# Editing an antibody Fv against an acyl carrier protein

The starting design was an antibody Fv modelled against a largely helical face of the acyl carrier protein from Marinoscillum sp. All structures and changes in binding came from computation, not measurement.

Target sequence: MITTAEIESLIKEMISKETGIRLTDMSSQSSFHQLGLDSVNSLFLLGDLEDALNLDIDPLSLYDNPTIESFSAYINDLQNARI

Starting design: VH: QVQLPESGPRLVKPSETLSLTCSVSGESNPSSDYIITWIRQHPGKGLEWIGNIDQSGSTKYSPSLKTRLTISIDTSKNQFYLRLNSATAADTAVYYCARSPHRPSSSFLNAIIMTVWGQGTTVTVSS VL: DIVMTQSPLSLPVTPGEPASISCRSSQSVVEIKGYNFLDWYLQKPGQSPQLLIYLASWRYSGVPDRFSGSGSGTYFTLKISRVEAEDVGVYYCMQSTEDTITFGQGTKVEIK

This is the structural model for those sequences.
């Protein structure tokens, strides 16, 4: 189980790997829309995150939690609900 | 709670323009983008896609209706409009609007997941 | 254009028994990372359609867990493990692509 801050770092790394966006161009307040994440990138992000954290992630949750910080908090809550 | 009442004249004469409005209310997340999709259902029949529009005004139209169809938006009113020119009896249907989360477009891909539907409005095209 | 074909078109059921509806597409439905762009809607008598299953297998909020979806490529299934009286209505599968949305013709589920 990892912290919300560690989840944020993981998400930023995955976005950078998938899209080429530099880590220095992202903050916790960055929205996935502002970063230009398209439908393809979004589903790749979700799939990679599911594999890394062994979670099942609702693909609509990205729209309910549209920033790196809000989505990381959601993932942390999802991770904790398994305990 | 998001609501999508459809409104407009219930009776349209042949050759005239069918005009409907979808009013979006109850949105609590100001940063969310969405797509409005128009669907119709002929009496006793299944669902037929008409077209959709995003908040930038970008549209996609069913090929069978494209030549008569205009979908538009007034962002200041959160209202979405359907105009279907040269109406015939074949346009008699219940018309729905539905709302989907907007996904940033790629060159090939929009998953349209209609999570909220209006109650529908019946339009009769009759002489 | 993609054609979506549902089977059966009419499905009389006994409450408490399972039900299964299939949806076949004329070409592969779009898929990314196992997310298939195939959805299921239910239209109860006198009501607007409502979302049941999205991206082939995800239940929408408030949908009972007796509903499940599966499939990939050109063949998809909606299952109801134990039909209840409130499940009557017309079930539609739907695919979406970059340019078009296509519904199946509908499966009418009713109590026999």
């Amino acid at each position: 189980m990892i912290t919300t801050a560690e989840i944020e770092s993981l998400i930023k790394e995955m976005i950078s790997k998938e899209t080429g966006i530099r880590l220095t161009d992202m903050s916790s307040q960055s929205s996935f829309h502002q970063l230009g994440l398209d439908s393809v990138n979004s589903l790749f992000l979700l799939g990679d995150l599911e594999d890394a954290l062994n979670l099942d992630i609702d693909p609509l949750s990205l729209y309910d939690n549209p920033t790196i910080e809000s989505f990381s908090a959601y993932i942390n809550d999802l991770q904790n609900a398994r305990i | 709670q998001v609501q999508l009442p459809e409104s407009g004249p219930r009776l349209v004469k042949p050759s005239e323009t069918l005009s409907l409005t979808c009013s979006v209310s109850g949105e609590s997340n100001p940063s969310s983008d969405y797509i409005i999709t128009w669907i119709r259902q002929h009496p006793g029949k299944g669902l037929e896609w008409i077209g959709n529009i995003d908040q930038s005004g970008s549209t996609k139209y069913s090929p069978s209706l494209k030549t008569r169809l205009t979908i538009s938006i007034d962002t200041s009113k959160n209202q979405f409009y359907l105009r279907l020119n040269s109406a015939t009896a074949a346009d008699t249907a219940v018309y729905y609007c539905a709302r989907s989360p907007h996904r940033p477009s790629s060159s090939f891909l929009n998953a349209i997941i209609m999570t909220v539907w209006g109650q529908g409005t019946t339009v009769t095209v009759s002489s | 254009d993609i054609v979506m074909t549902q089977s059966p078109l009419s499905l009389p059921v006994t409450p408490g028994e399972p039900a299964s509806i299939s949806c076949r597409s004329s070409q592969s439905v779009v898929e990314i990372k196992g997310y298939n762009f195939l959805d299921w809607y239910l239209q109860k008598p006198g009501q607007s359609p409502q979302l049941l299953i999205y991206l082939a297998s995800w239940r929408y909020s408030g949908v009972p867990d007796r509903f499940s979806g599966s499939g990939s490529g050109t063949y998809f299934t909606l299952k109801i493990s134990r039909v209840e009286a409130e499940d009557v209505g017309v079930y539609y599968c739907m695919q979406s692509t970059e340019d078009t949305i296509t519904f199946g013709q509908g499966t009418k589920v009713e109590i026999k």

HC and LC mark the binder's heavy and light chains, numbered sequentially rather than by an antibody scheme.

The light chain supplied most of the interface. CDR-L1 lay along the target helix from Val40 to Glu50, while CDR-L2 and framework residue LC Tyr54 covered target Asp56 through Leu60. CDR-H3 reached target Val40, Leu60 and Tyr63, and HC Asp33 hydrogen-bonded to target His33. Each trial was compared with the baseline, the best design up to that point.

## 1. HC His102 and LC Phe37

With HC p.His102Asp and LC p.Phe37Leu, predicted binding came out far weaker than for the baseline, which was retained. HC His102 had only grazed target Tyr63, whereas LC Phe37 had rested on target Leu43. The variant could not be placed reliably, so the cause was uncertain: the added charge or the lost aromatic ring may have mattered.

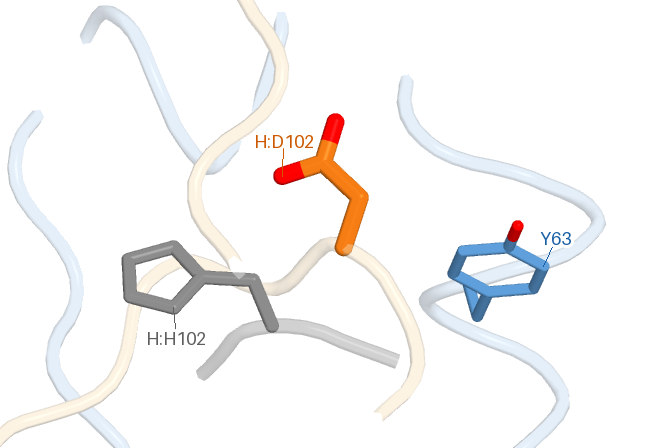
HC p.His102Asp near target Tyr63, with the old side chain gray, the new one orange and target residues blue. Dashes in these pictures mark polar contacts in a single prediction; the text follows the consensus of the predictions, so the two can differ.

## 2. HC Ser105 and LC Tyr54

Predicted binding, given HC p.Ser105Lys and LC p.Tyr54Ile, dropped steeply, and neither edit was kept. HC Ser105 had brushed target Asp38. LC Tyr54 had hydrogen-bonded to target Asp58 and covered Pro59 and Leu60. No dependable complex emerged, but isoleucine cannot supply that hydrogen bond, a plausible cost.

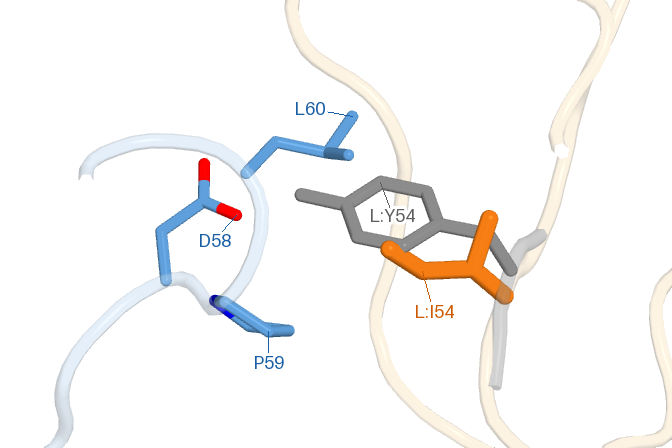
LC p.Tyr54Ile, overlaid on the earlier pose, with target Asp58, Pro59 and Leu60.

## 3. LC Ile32 and LC Tyr35

After LC p.Ile32Thr and LC p.Tyr35Phe, affinity was expected to decrease greatly, so the baseline stood. LC Ile32 had sat against target Val40, Leu43 and Phe44. LC Tyr35 had touched target Leu43, Leu46 and Pro59 and hydrogen-bonded to Glu50. The new pose was uncertain, but threonine may suit that hydrophobic patch poorly, and phenylalanine lacks the bonding hydroxyl.

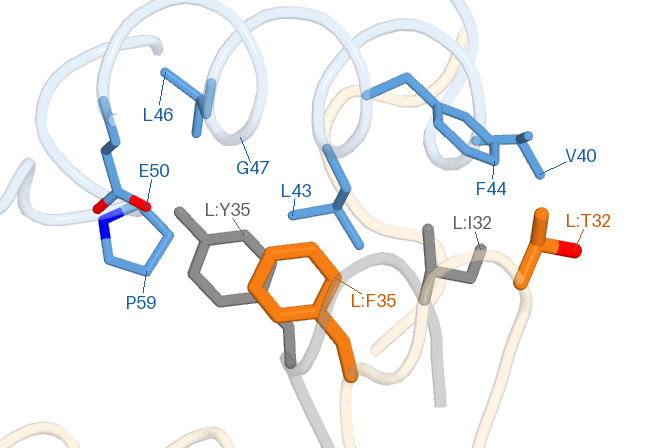
LC p.Ile32Thr and p.Tyr35Phe, overlaid on the earlier pose, with target Val40, Leu43, Phe44 and Glu50.

## 4. HC Leu109 and LC Trp58

Following HC p.Leu109Asn and LC p.Trp58Lys, the Fv was predicted to bind less tightly, and both edits were dropped. HC Asn109 lost the leucine's contact with target Val40. LC Lys58 traded tryptophan's broad packing over target Asp56 through Pro59 for salt bridges to Glu50 and Asp56, while still touching Pro59. HC Asp33 also lost its hydrogen bond. The new charge pairs apparently could not repay these losses.

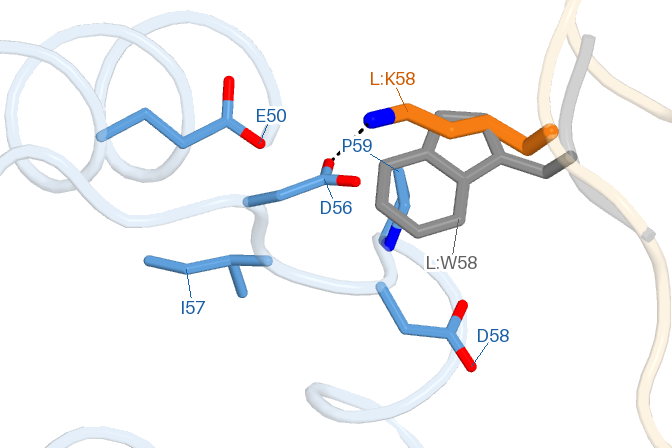
LC p.Trp58Lys with target Glu50 and Asp56 through Pro59.

## 5. HC Ser106 and LC Lys33

With HC p.Ser106Tyr and LC p.Lys33Tyr, computed binding came out much weaker, leaving the baseline unchanged. HC Ser106 had made no stable contact, but LC Lys33 had lain against target Phe44 and Gly47 and formed a salt bridge with Asp48. Removing that charge may have hurt, though no trustworthy pose was available to check.

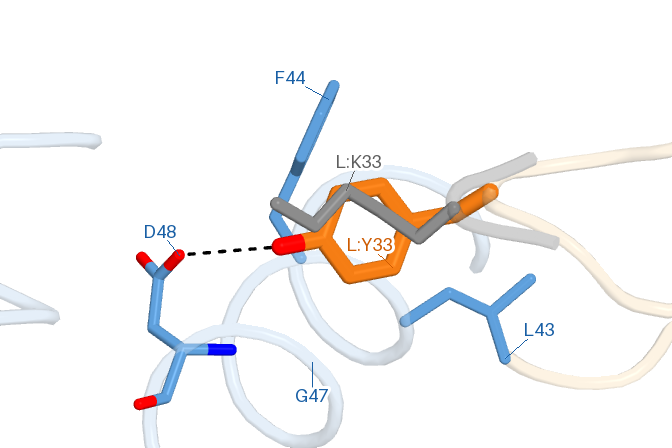
LC p.Lys33Tyr with target Leu43, Phe44, Gly47 and Asp48.

## 6. LC Lys33 and LC Tyr60

Modelled binding, given LC p.Lys33Arg and LC p.Tyr60Leu, rose, and both edits entered the baseline. LC Arg33 kept the lysine's contacts and added packing against target Leu43, a hydrogen bond to the Gly47 backbone and a salt bridge to Asp51. Arginine's guanidinium group can engage several partners at once. It probably drove the gain, since LC Leu60 only skimmed target Leu60 where tyrosine had packed, but the edits were not separated.

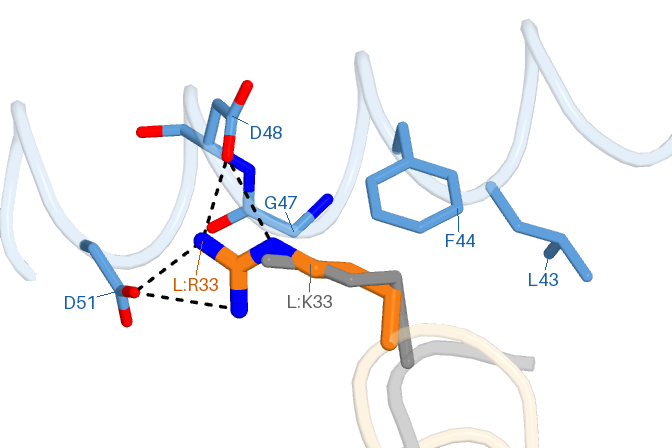
LC p.Lys33Arg with target Leu43, Phe44, Gly47, Asp48 and Asp51.

## 7. HC Pro104 and LC Phe37

After HC p.Pro104Ile and LC p.Phe37Glu, affinity was expected to decrease sharply, and the pair was discarded. HC Pro104 had leaned on target His33, and LC Phe37 on target Leu43. The variant had no convincing placement. A carboxylate beside leucine could be costly, as could losing proline's restraint on CDR-H3.

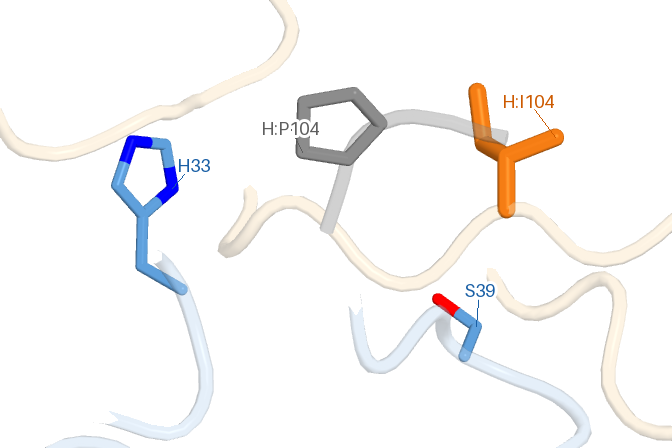
HC p.Pro104Ile, overlaid on the earlier pose, with target His33 and Ser39.

## 8. LC Ile32 and LC Tyr35

Following LC p.Ile32Asn and LC p.Tyr35Ile, the Fv was predicted to bind far less tightly, and the baseline held. As in trial 3, a polar residue replaced the isoleucine facing target Val40, Leu43 and Phe44, and the hydroxyl bonded to target Glu50 disappeared. The pose was again unresolved, suggesting that at least one original side chain was important.

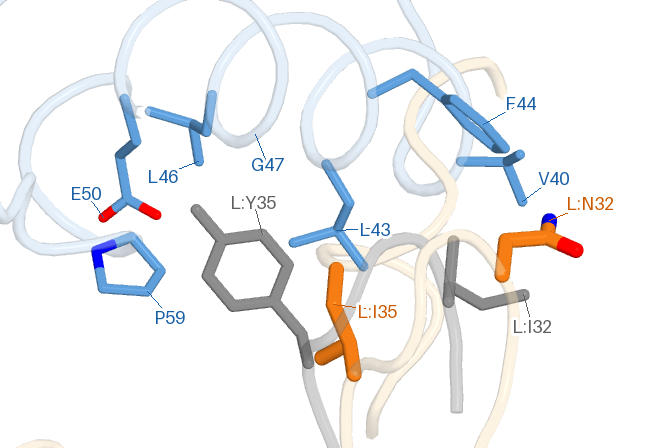
LC p.Ile32Asn and p.Tyr35Ile, overlaid on the earlier pose, with target Val40, Leu43, Phe44 and Glu50.

## 9. LC Tyr54 and LC Leu55

With LC p.Tyr54Trp and LC p.Leu55Thr, predicted binding came out far weaker, and neither edit advanced. Both original residues had pressed against target Pro59, with the tyrosine also bonding to Asp58. No reliable arrangement was found. Tryptophan's bulk and missing hydroxyl, or threonine's smaller nonpolar surface, could have spoiled the fit.

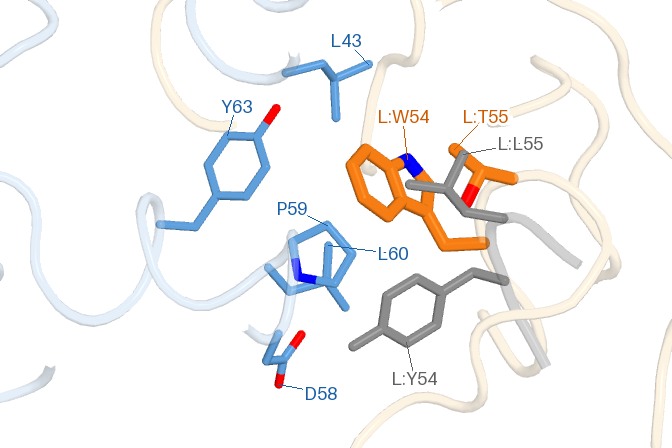
LC p.Tyr54Trp and p.Leu55Thr with target Asp58, Pro59 and Leu60.

## 10. HC Arg103 and HC Ala111

Computed binding, given HC p.Arg103Phe and HC p.Ala111Leu, rose, making this the baseline. In CDR-H3, HC Arg103 had touched target Leu37, Asp38 and Tyr63. Phenylalanine nestled among target Phe32, Leu37, Asp38, Ser42 and Leu62, a partly hydrophobic site that plausibly prefers an uncharged ring. HC Leu111 gained a backbone hydrogen bond to target Ser39, where alanine had no lasting contact. Either edit may have helped, although HC Ser105 lost contact with target Asp38, and HC Leu109 with target Val40.

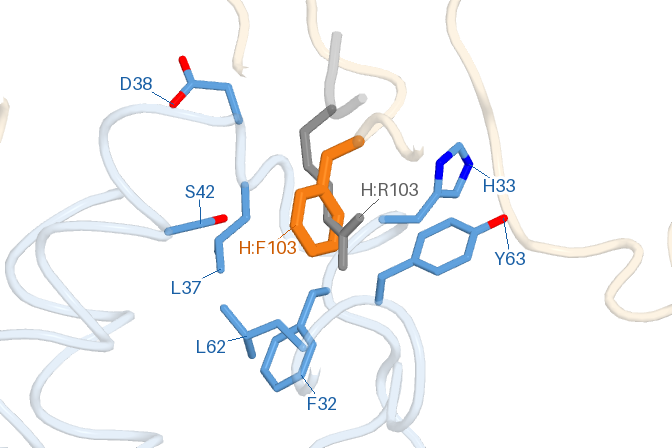
HC p.Arg103Phe with target Phe32, Leu37, Asp38, Ser42, Leu62 and Tyr63.

## 11. HC Asp33 and HC Asn110

After HC p.Asp33Tyr and HC p.Asn110Asp, affinity was expected to increase, and both edits were carried forward. HC Asp33 in CDR-H1 no longer had a steady partner, whereas tyrosine packed against target His33, perhaps because its ring reached farther. HC residue 110 only grazed target Ser39 before and after, leaving its contribution unclear.

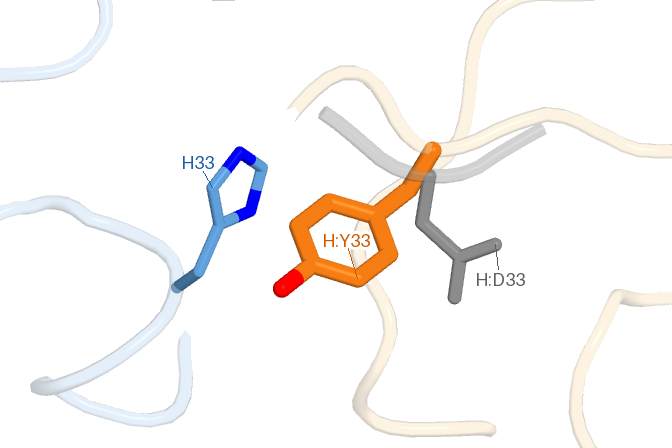
HC p.Asp33Tyr with target His33.

## 12. HC Asp110 and LC Glu31

Following HC p.Asp110Asn and LC p.Glu31Asp, the Fv was predicted to bind much less tightly, so the baseline remained. HC residue 110 shifted its faint contact from target Ser39 to Val40, and LC residue 31, previously unengaged, brushed target Leu43. These small changes did not explain the result. Elsewhere, CDR-H3 lost packing contacts at target Gly36, Leu37 and Asp38, hinting at an indirect effect on the loop.

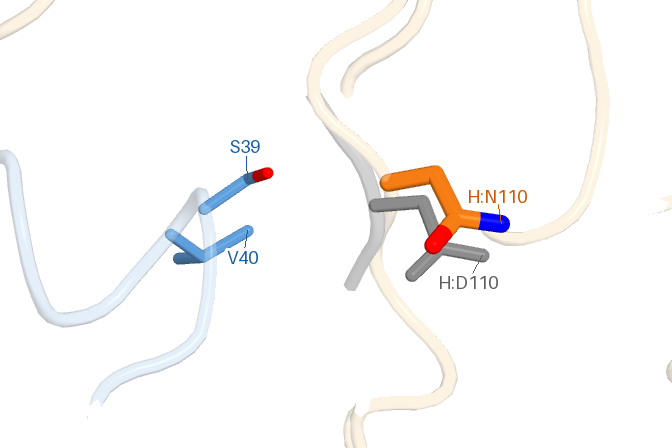
HC p.Asp110Asn with target Ser39 and Val40.

## 13. HC Phe103 and HC Pro104

With HC p.Phe103Arg and HC p.Pro104Leu, modelled binding came out weaker, and the edits were set aside. Of the phenylalanine's partners, arginine kept only target Tyr63. HC Leu104 met target Leu37, Asp38 and Tyr63 instead of the proline's partner, His33. This agreed with trial 10 in favoring the ring, though neither trial isolated it.

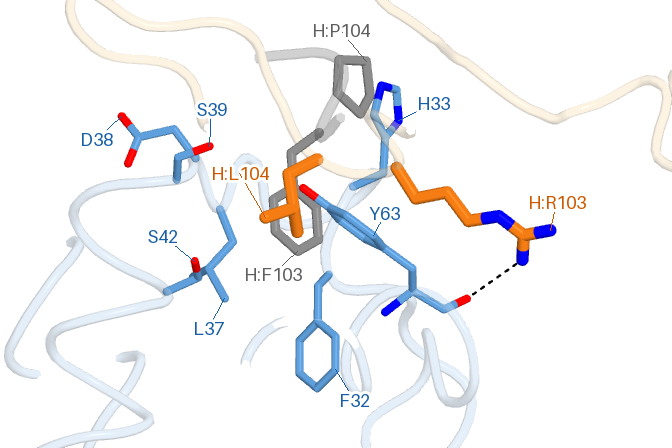
HC p.Phe103Arg and p.Pro104Leu with target Phe32, His33, Leu37, Asp38 and Tyr63.

## 14. HC Pro101 and HC Leu111

Predicted binding, given HC p.Pro101Ala and HC p.Leu111Ile, dropped, and the baseline stayed. Alanine preserved the contact with target Tyr63, while isoleucine kept the backbone bond to target Ser39 and added packing against Ser39 and Leu43. The contacts thus did not account for the decline. Losing proline's rigidity was one possibility.

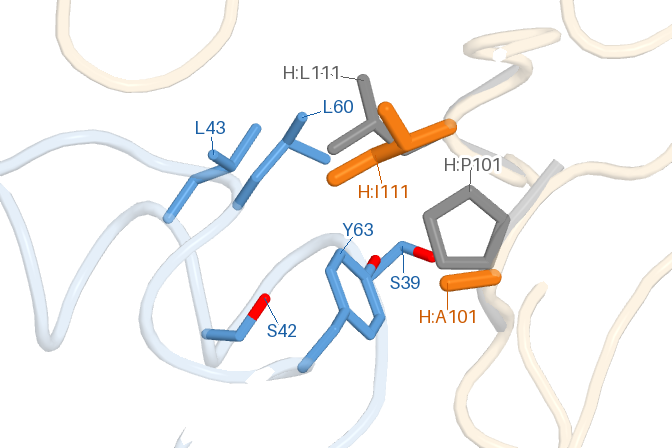
HC p.Pro101Ala and p.Leu111Ile with target Ser39, Leu43 and Tyr63.

## 15. HC Pro101 and LC Leu55

After HC p.Pro101Ala and LC p.Leu55Tyr, affinity was expected to decrease greatly, and neither edit was adopted. Alanine again touched target Tyr63, and LC Tyr55 reached target Leu43 as well as Pro59. Despite other light-chain gains, CDR-H3 lost the same contacts as in trial 12. A looser loop or the bulkier tyrosine may have shifted the Fv.

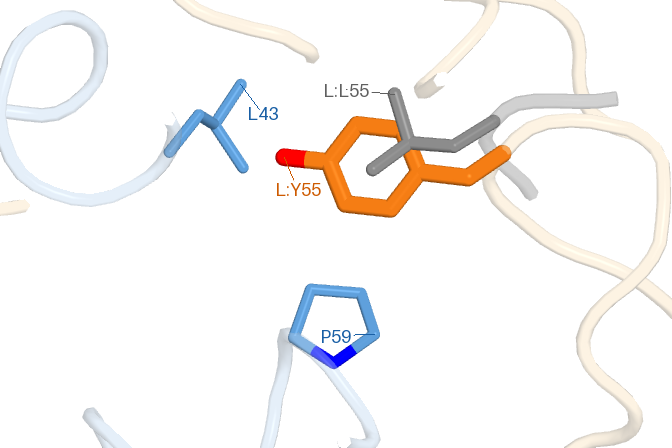
LC p.Leu55Tyr with target Leu43 and Pro59.

## What the predictions favored

The best design came from trial 11 and was predicted to bind far better than the start. It carried HC p.Asp33Tyr, p.Arg103Phe, p.Asn110Asp and p.Ala111Leu, with LC p.Lys33Arg and p.Tyr60Leu.

Final design: VH: QVQLPESGPRLVKPSETLSLTCSVSGESNPSSYYIITWIRQHPGKGLEWIGNIDQSGSTKYSPSLKTRLTISIDTSKNQFYLRLNSATAADTAVYYCARSPHFPSSSFLDLIIMTVWGQGTTVTVSS VL: DIVMTQSPLSLPVTPGEPASISCRSSQSVVEIRGYNFLDWYLQKPGQSPQLLIYLASWRLSGVPDRFSGSGSGTYFTLKISRVEAEDVGVYYCMQSTEDTITFGQGTKVEIK

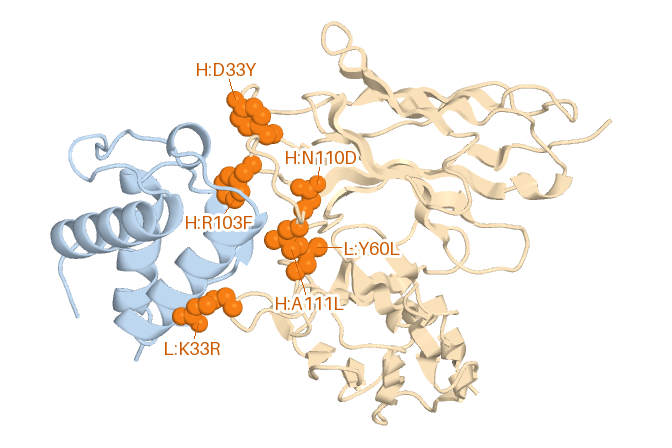
The final complex, with the target pale blue, the binder pale orange and side chains differing from the start as orange spheres.

Because edits came in pairs, preferences at single positions remained inferences. On the light chain, the predictions favored arginine at LC 33 facing target Asp48 and Asp51, hydrophobic LC Ile32 and Phe37 around target Leu43, and tyrosines at LC 35 and 54 bonding to target Glu50 and Asp58, respectively. LC Leu55 and Trp58 completed the cover over target Pro59.

On the heavy chain, they favored aromatic rings at HC 103, beside target Phe32, Leu37 and Leu62, and at HC 33, against target His33, with HC Pro101, Pro104, Asp110 and Leu111 retained in CDR-H3. They disfavored polar replacements on hydrophobic patches, removal of the bonding tyrosine hydroxyls, and extra contacts gained at the expense of CDR-H3's fit.